Antibody replacements at the surface of ribosomal protein uL22

The antibody covers a mostly helical surface of large ribosomal subunit protein uL22, together with a loop carrying a proline and a lysine. Nonpolar side chains and a tyrosine lie there among charged residues.

Target sequence: MEAKAIAKYVRMSPMKVKIVLDLIRGKNVNEAFAILQYTPKDAAVVINKVLKSAVANAENNFNLDGNRLYVSEAYAGQGPTLKRFQPHAQGRAFSIKKRSSHITVIVKERD

Starting antibody: VH: EVQLVQSGAEVKKPGESLKISCKGSGYTSKFLHVGWVRQMPGKGLEWMGIIFSKYSITRYSPSFQGQVTISADKSISTAYLQWSSLKASDTAMYYCARPGYGDDTDEIDYYWGQGTLVTVSS VL: QSVLTQPPSVSGAPGQRVTISCTGSSSYIGSSNFVHWYQQLPGTAPKLLIYGNDDRPSGVPDRFSGSKSGTSASLAITGLQSEDEADYYCQSYYAQEITQVFGGGTKLTVL

All structures and outcomes here come from computational prediction, and none has experimental confirmation. Numbering runs sequentially along each chain rather than by an antibody scheme. Antibody residues are marked VH or VL, and unmarked residues belong to the target. Each round is compared with the current lead, initially the starting antibody.

Round 1. Would VL glycine 52 to leucine be a gain or a loss for binding?

Prediction: A loss. In CDR-L2, glycine only grazes Lys41. Leucine lies against Pro40 and Lys41, but VL His36 loses its contact with Pro40, suggesting that the added bulk disturbs the fit around this target loop. Glycine stays.

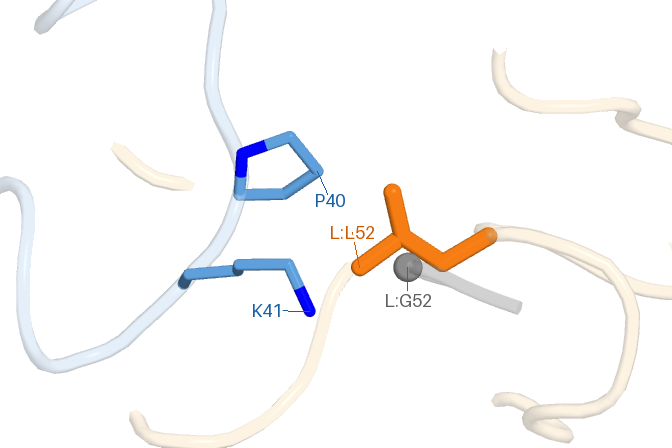
VL glycine 52 to leucine, with the old side chain gray, the new one orange, and target residues Pro40 and Lys41 blue. Throughout, dashed lines are the polar contacts of just the one model drawn; the discussion ignores those that don't recur across predictions.

Round 2. What does VH phenylalanine 31 to proline do to binding?

Prediction: It leaves binding about unchanged. The CDR-H1 phenylalanine rests on Gln37, while proline makes no lasting contact, so that packing appears dispensable. The current lead stands.

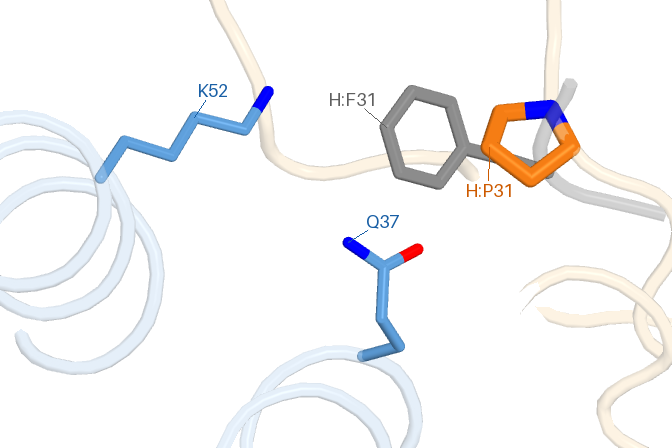
VH phenylalanine 31 to proline, with target Gln37 and Lys52.

Round 3. With VH aspartate 103 to glutamine and VL glutamine 96 to tyrosine, the variant and the current lead bind about equally. True or false?

Prediction: True. In CDR-H3, a salt bridge to Lys52 gives way to contact with Gln37. In CDR-L3, tyrosine keeps the Leu23 contact but drops a hydrogen bond to the Asp22 backbone. The separate effects could be small or could cancel, and neither replacement is kept.

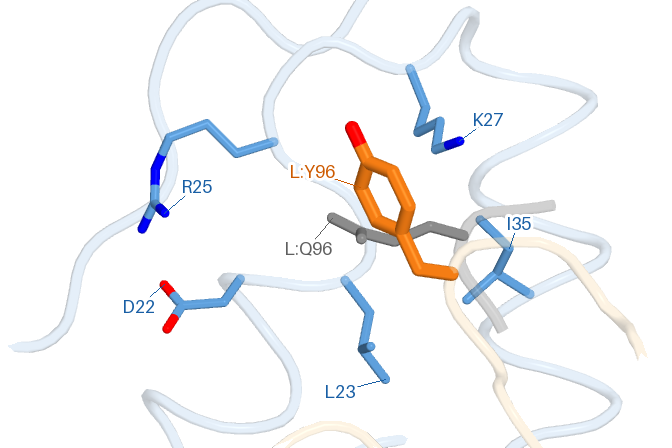
VL glutamine 96 to tyrosine, with target Asp22, Leu23 and Lys27.

Round 4. Is VH isoleucine 57 to tyrosine a gain or a loss?

Prediction: A loss. This CDR-H2 position still touches Glu31 and now reaches Ala34. However, the salt bridge from VH Arg59 to Glu31 disappears, as do contacts with Gln37 and Asp22. The larger ring may unsettle its neighbours, and isoleucine stays.

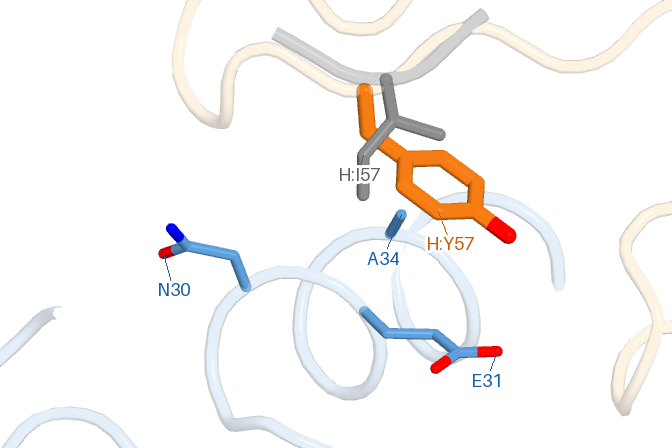
VH isoleucine 57 to tyrosine, with target Asn30, Glu31 and Ala34.

Round 5. How does VL alanine 95 to phenylalanine affect binding?

Prediction: It impairs binding. In CDR-L3, the ring adds Thr39 to alanine's contact with Leu23, but VL Gln96 lets go of Asp22 and Leu23, and VH Arg59 loses its salt bridge. There seems to be too little room for a ring, so alanine remains.

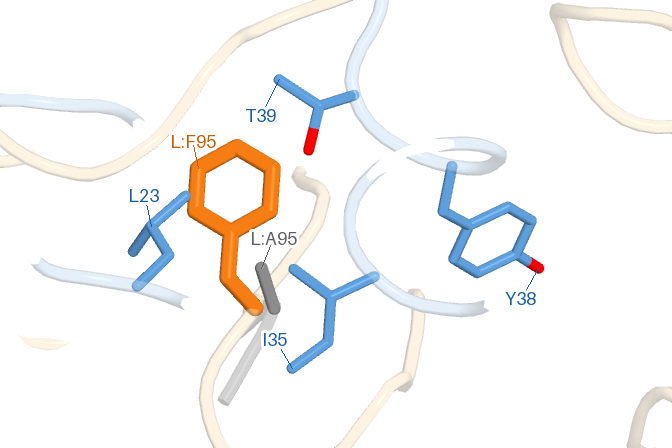
VL alanine 95 to phenylalanine, with target Leu23, Ile35, Tyr38 and Thr39.

Round 6. The VL tyrosine 51 to phenylalanine variant binds about as well as the current lead. True or false?

Prediction: True. Either ring at this framework position sits against Pro40, which suggests that the hydroxyl adds little. Tyrosine is retained.

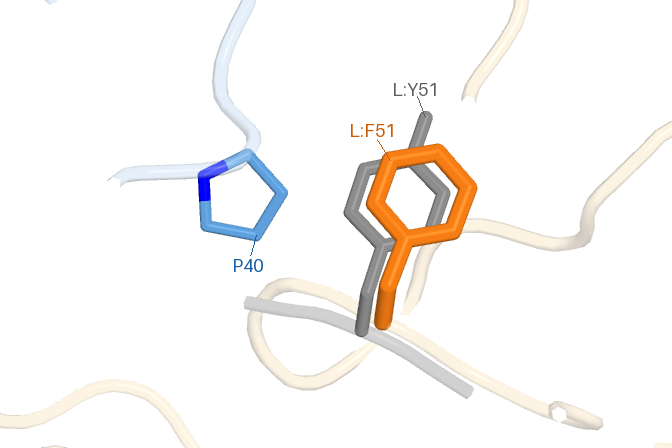
VL tyrosine 51 to phenylalanine, with target Pro40.

Round 7. Would binding gain or lose from VH histidine 33 to isoleucine?

Prediction: Neither one. Histidine in CDR-H1 leans on Gln37, whereas isoleucine hardly reaches it, apparently at little cost. The replacement is set aside.

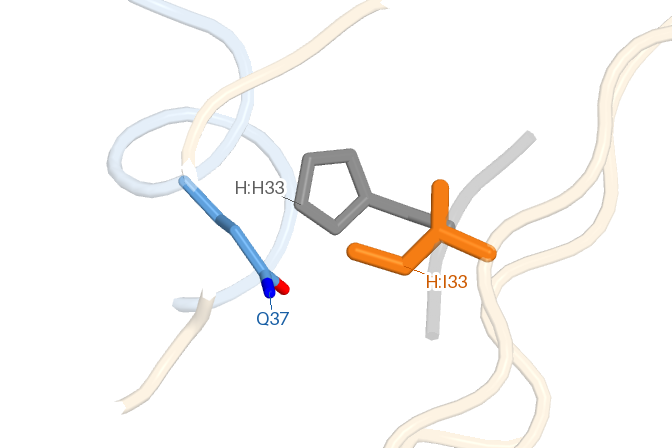
VH histidine 33 to isoleucine, with target Gln37.

Round 8. What does VH histidine 33 to lysine do to binding?

Prediction: It leaves binding much the same. Lysine trades packing on Gln37 for a hydrogen bond to its backbone, and VH Tyr55 also bonds to Gln37. Meanwhile VL Gln96 loses its bond to Asp22, possibly offsetting any benefit. Histidine stays.

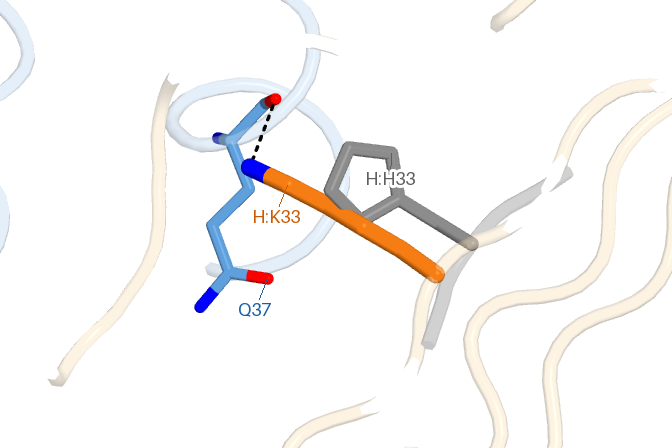
VH histidine 33 to lysine, with target Gln37.

Round 9. The VH histidine 33 to tyrosine variant and the current lead bind about equally. True or false?

Prediction: True. Tyrosine rests on Gln37 as histidine does, and is not adopted. With branched, charged and aromatic replacements all faring alike, this position looks tolerant.

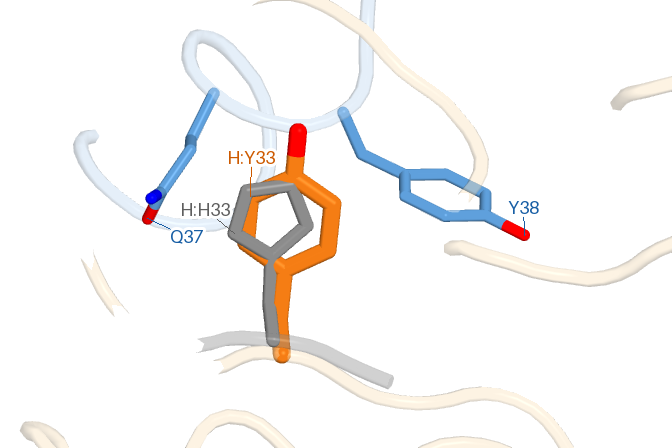
VH histidine 33 to tyrosine, with target Gln37 and Tyr38.

Round 10. Together, would VH tyrosine 101 to asparagine and VL isoleucine 98 to leucine be a gain or a loss?

Prediction: A gain. In CDR-H3, tyrosine lies against Val45, while asparagine touches Gln37 and hydrogen bonds to the backbone of Leu36 and Thr39. A short amide is well suited to pairing with exposed backbone. In CDR-L3, leucine keeps the Ile35 contact and adds Ala34, covering more nonpolar surface. Either or both could explain the gain, and both enter the current lead.

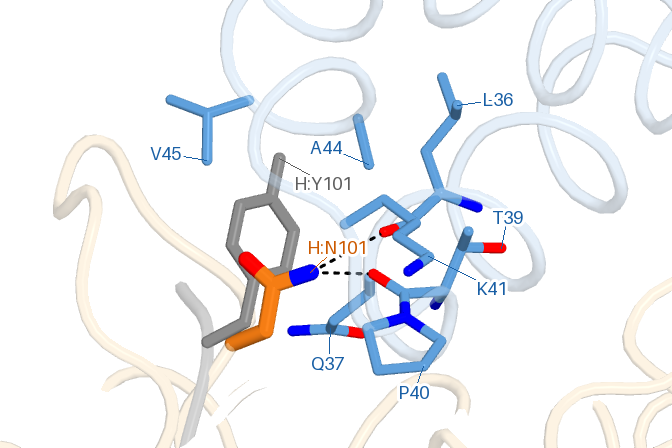
VH tyrosine 101 to asparagine, with target Leu36, Gln37, Thr39 and Val45.

Round 11. How does VL tyrosine 93 to leucine affect binding?

Prediction: It enhances binding. This CDR-L3 position still meets Tyr38 and Pro40 but gives up a hydrogen bond to the Tyr38 backbone. The contacts alone do not explain the gain, though the smaller side chain may fit more easily. Leucine is carried forward.

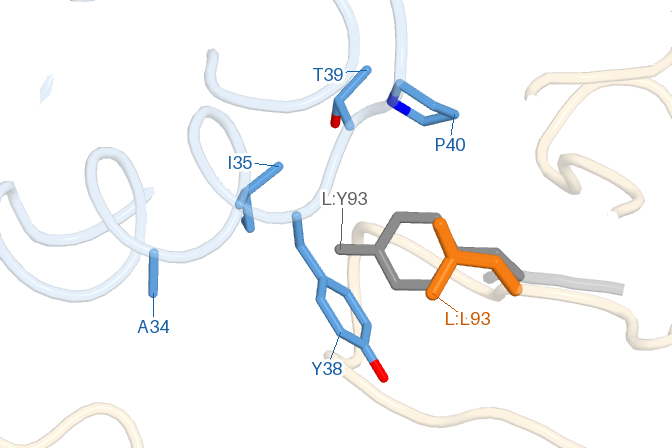
VL tyrosine 93 to leucine, with target Tyr38, Thr39 and Pro40.

Round 12. The VL glutamine 100 to serine variant binds about as well as the current lead. True or false?

Prediction: False; the variant binds better. Glutamine in CDR-L3 hydrogen bonds to Tyr38, which serine only brushes. The backbone of VL Thr99 now bonds to Tyr38 instead, and VL Gln96 bonds to the Leu23 backbone. The shorter side chain may let the loop settle against the target. Serine joins the current lead.

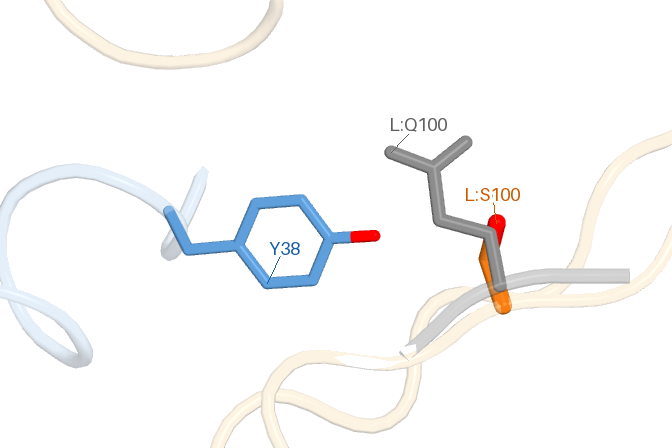
VL glutamine 100 to serine, with target Tyr38.

Round 13. Is VL glutamine 96 to leucine a gain or a loss?

Prediction: Neither one. Leucine preserves the packing against Leu23 without the hydrogen bond to its backbone. As in round 3, the amide seems optional, but glutamine stays.

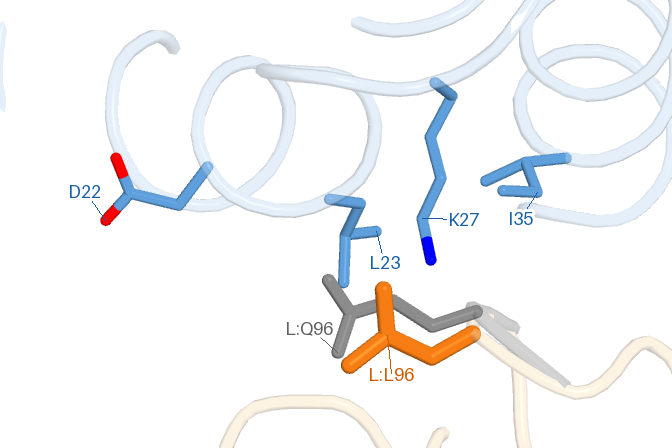
VL glutamine 96 to leucine, with target Asp22, Leu23 and Lys27.

Round 14. What does VH phenylalanine 31 to leucine do to binding?

Prediction: It leaves binding about unchanged. Phenylalanine now only skims Gln37, and leucine finds no stable partner. A new backbone hydrogen bond from VH Asp103 to Asn48 brings no evident advantage, and the current lead stands.

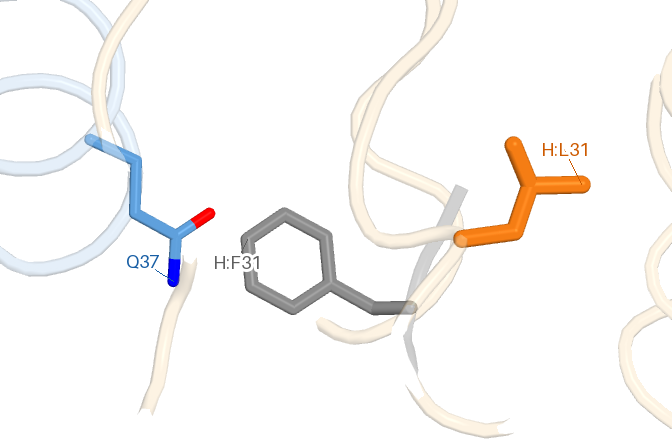
VH phenylalanine 31 to leucine, with target Gln37.

Round 15. The VH phenylalanine 52 to leucine variant and the current lead bind about equally. True or false?

Prediction: False; the variant binds worse. The CDR-H2 ring spans Ala34 and Tyr38, while leucine reaches only Ala34. Although contacts form elsewhere with Gln37 and Lys41, VH Tyr55 leaves Asn30, and VH Ile57 and VH Arg59 both leave Glu31. The ring probably helps position the whole loop, and it is retained.

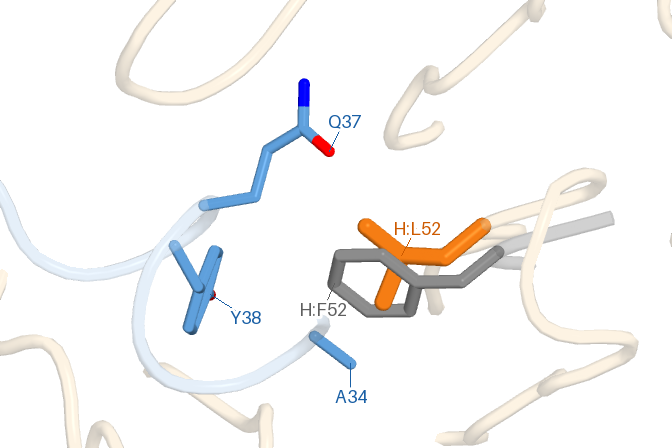
VH phenylalanine 52 to leucine, with target Ala34, Gln37 and Tyr38.

Round 16. Would VH isoleucine 57 to tyrosine with VL threonine 99 to tyrosine be a gain or a loss?

Prediction: A large loss. VH Tyr57 still touches Glu31, but VL Tyr99 scarcely meets Tyr38 and lacks threonine's backbone hydrogen bond to it. The VH replacement is already unfavorable in round 4, and a disturbed CDR-L3 may add to the cost, though the VL replacement is never tested alone. Neither is kept.

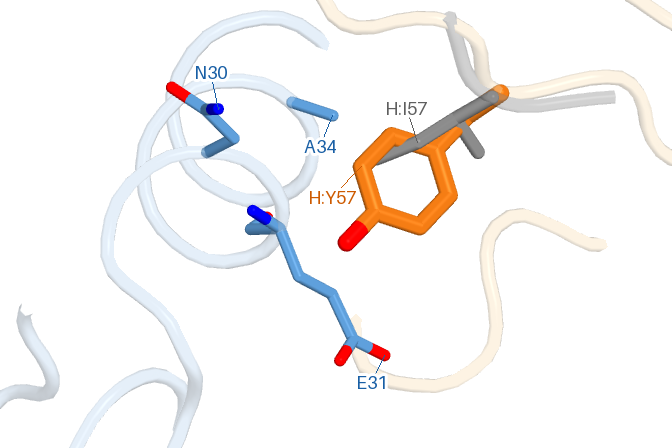
VH isoleucine 57 to tyrosine, with target Asn30, Glu31 and Ala34.

Which design ranks highest overall? It is the round 12 variant, carrying VH Asn101 with VL Leu93, VL Leu98 and VL Ser100. It is predicted to bind far better than the start, and its interface is modelled with confidence.

Its sequence: VH: EVQLVQSGAEVKKPGESLKISCKGSGYTSKFLHVGWVRQMPGKGLEWMGIIFSKYSITRYSPSFQGQVTISADKSISTAYLQWSSLKASDTAMYYCARPGNGDDTDEIDYYWGQGTLVTVSS VL: QSVLTQPPSVSGAPGQRVTISCTGSSSYIGSSNFVHWYQQLPGTAPKLLIYGNDDRPSGVPDRFSGSKSGTSASLAITGLQSEDEADYYCQSLYAQELTSVFGGGTKLTVL

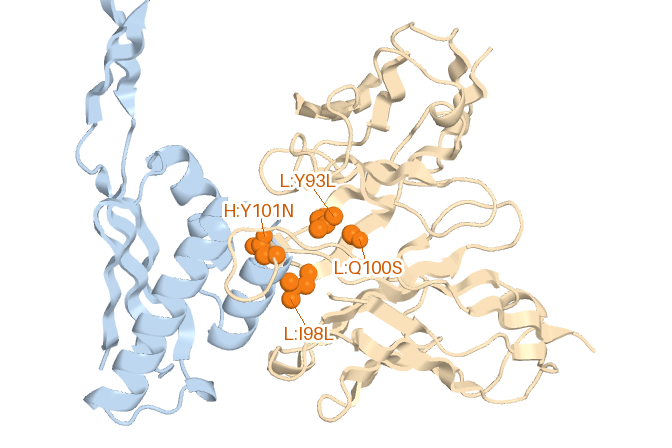
The whole final complex, with the target pale blue, the antibody pale orange, and side chains that differ from the start as orange spheres.

What does this target want from a binder? The predictions favor a nonpolar surround for Ala34, Ile35 and Tyr38, built from aromatic VH Phe52 and VH Tyr55 and aliphatic VH Ile50, VH Pro99, VL Leu93 and VL Leu98. They favor a small side chain at VL position 100, with the adjacent backbone bonding to Tyr38. The amide of VH Asn101 pairs with target backbone, though its benefit is seen only together with VL Leu98.

Around this core, the rings of VL Phe34, VL His36 and VL Tyr51 cover Pro40. Opposite charges meet where VH Arg59 faces Glu31 and where VL Asp54 and VL Asp55 face Lys41. VH positions 31 and 33 and VL position 96 tolerate the replacements tried.

The predictions disfavor losing the ring at VH position 52 and adding bulk at VL positions 52 and 95, VH position 57 and possibly VL position 99. A larger side chain can touch more of this target while its neighbours lose their hold, so each replacement is best judged across the whole interface.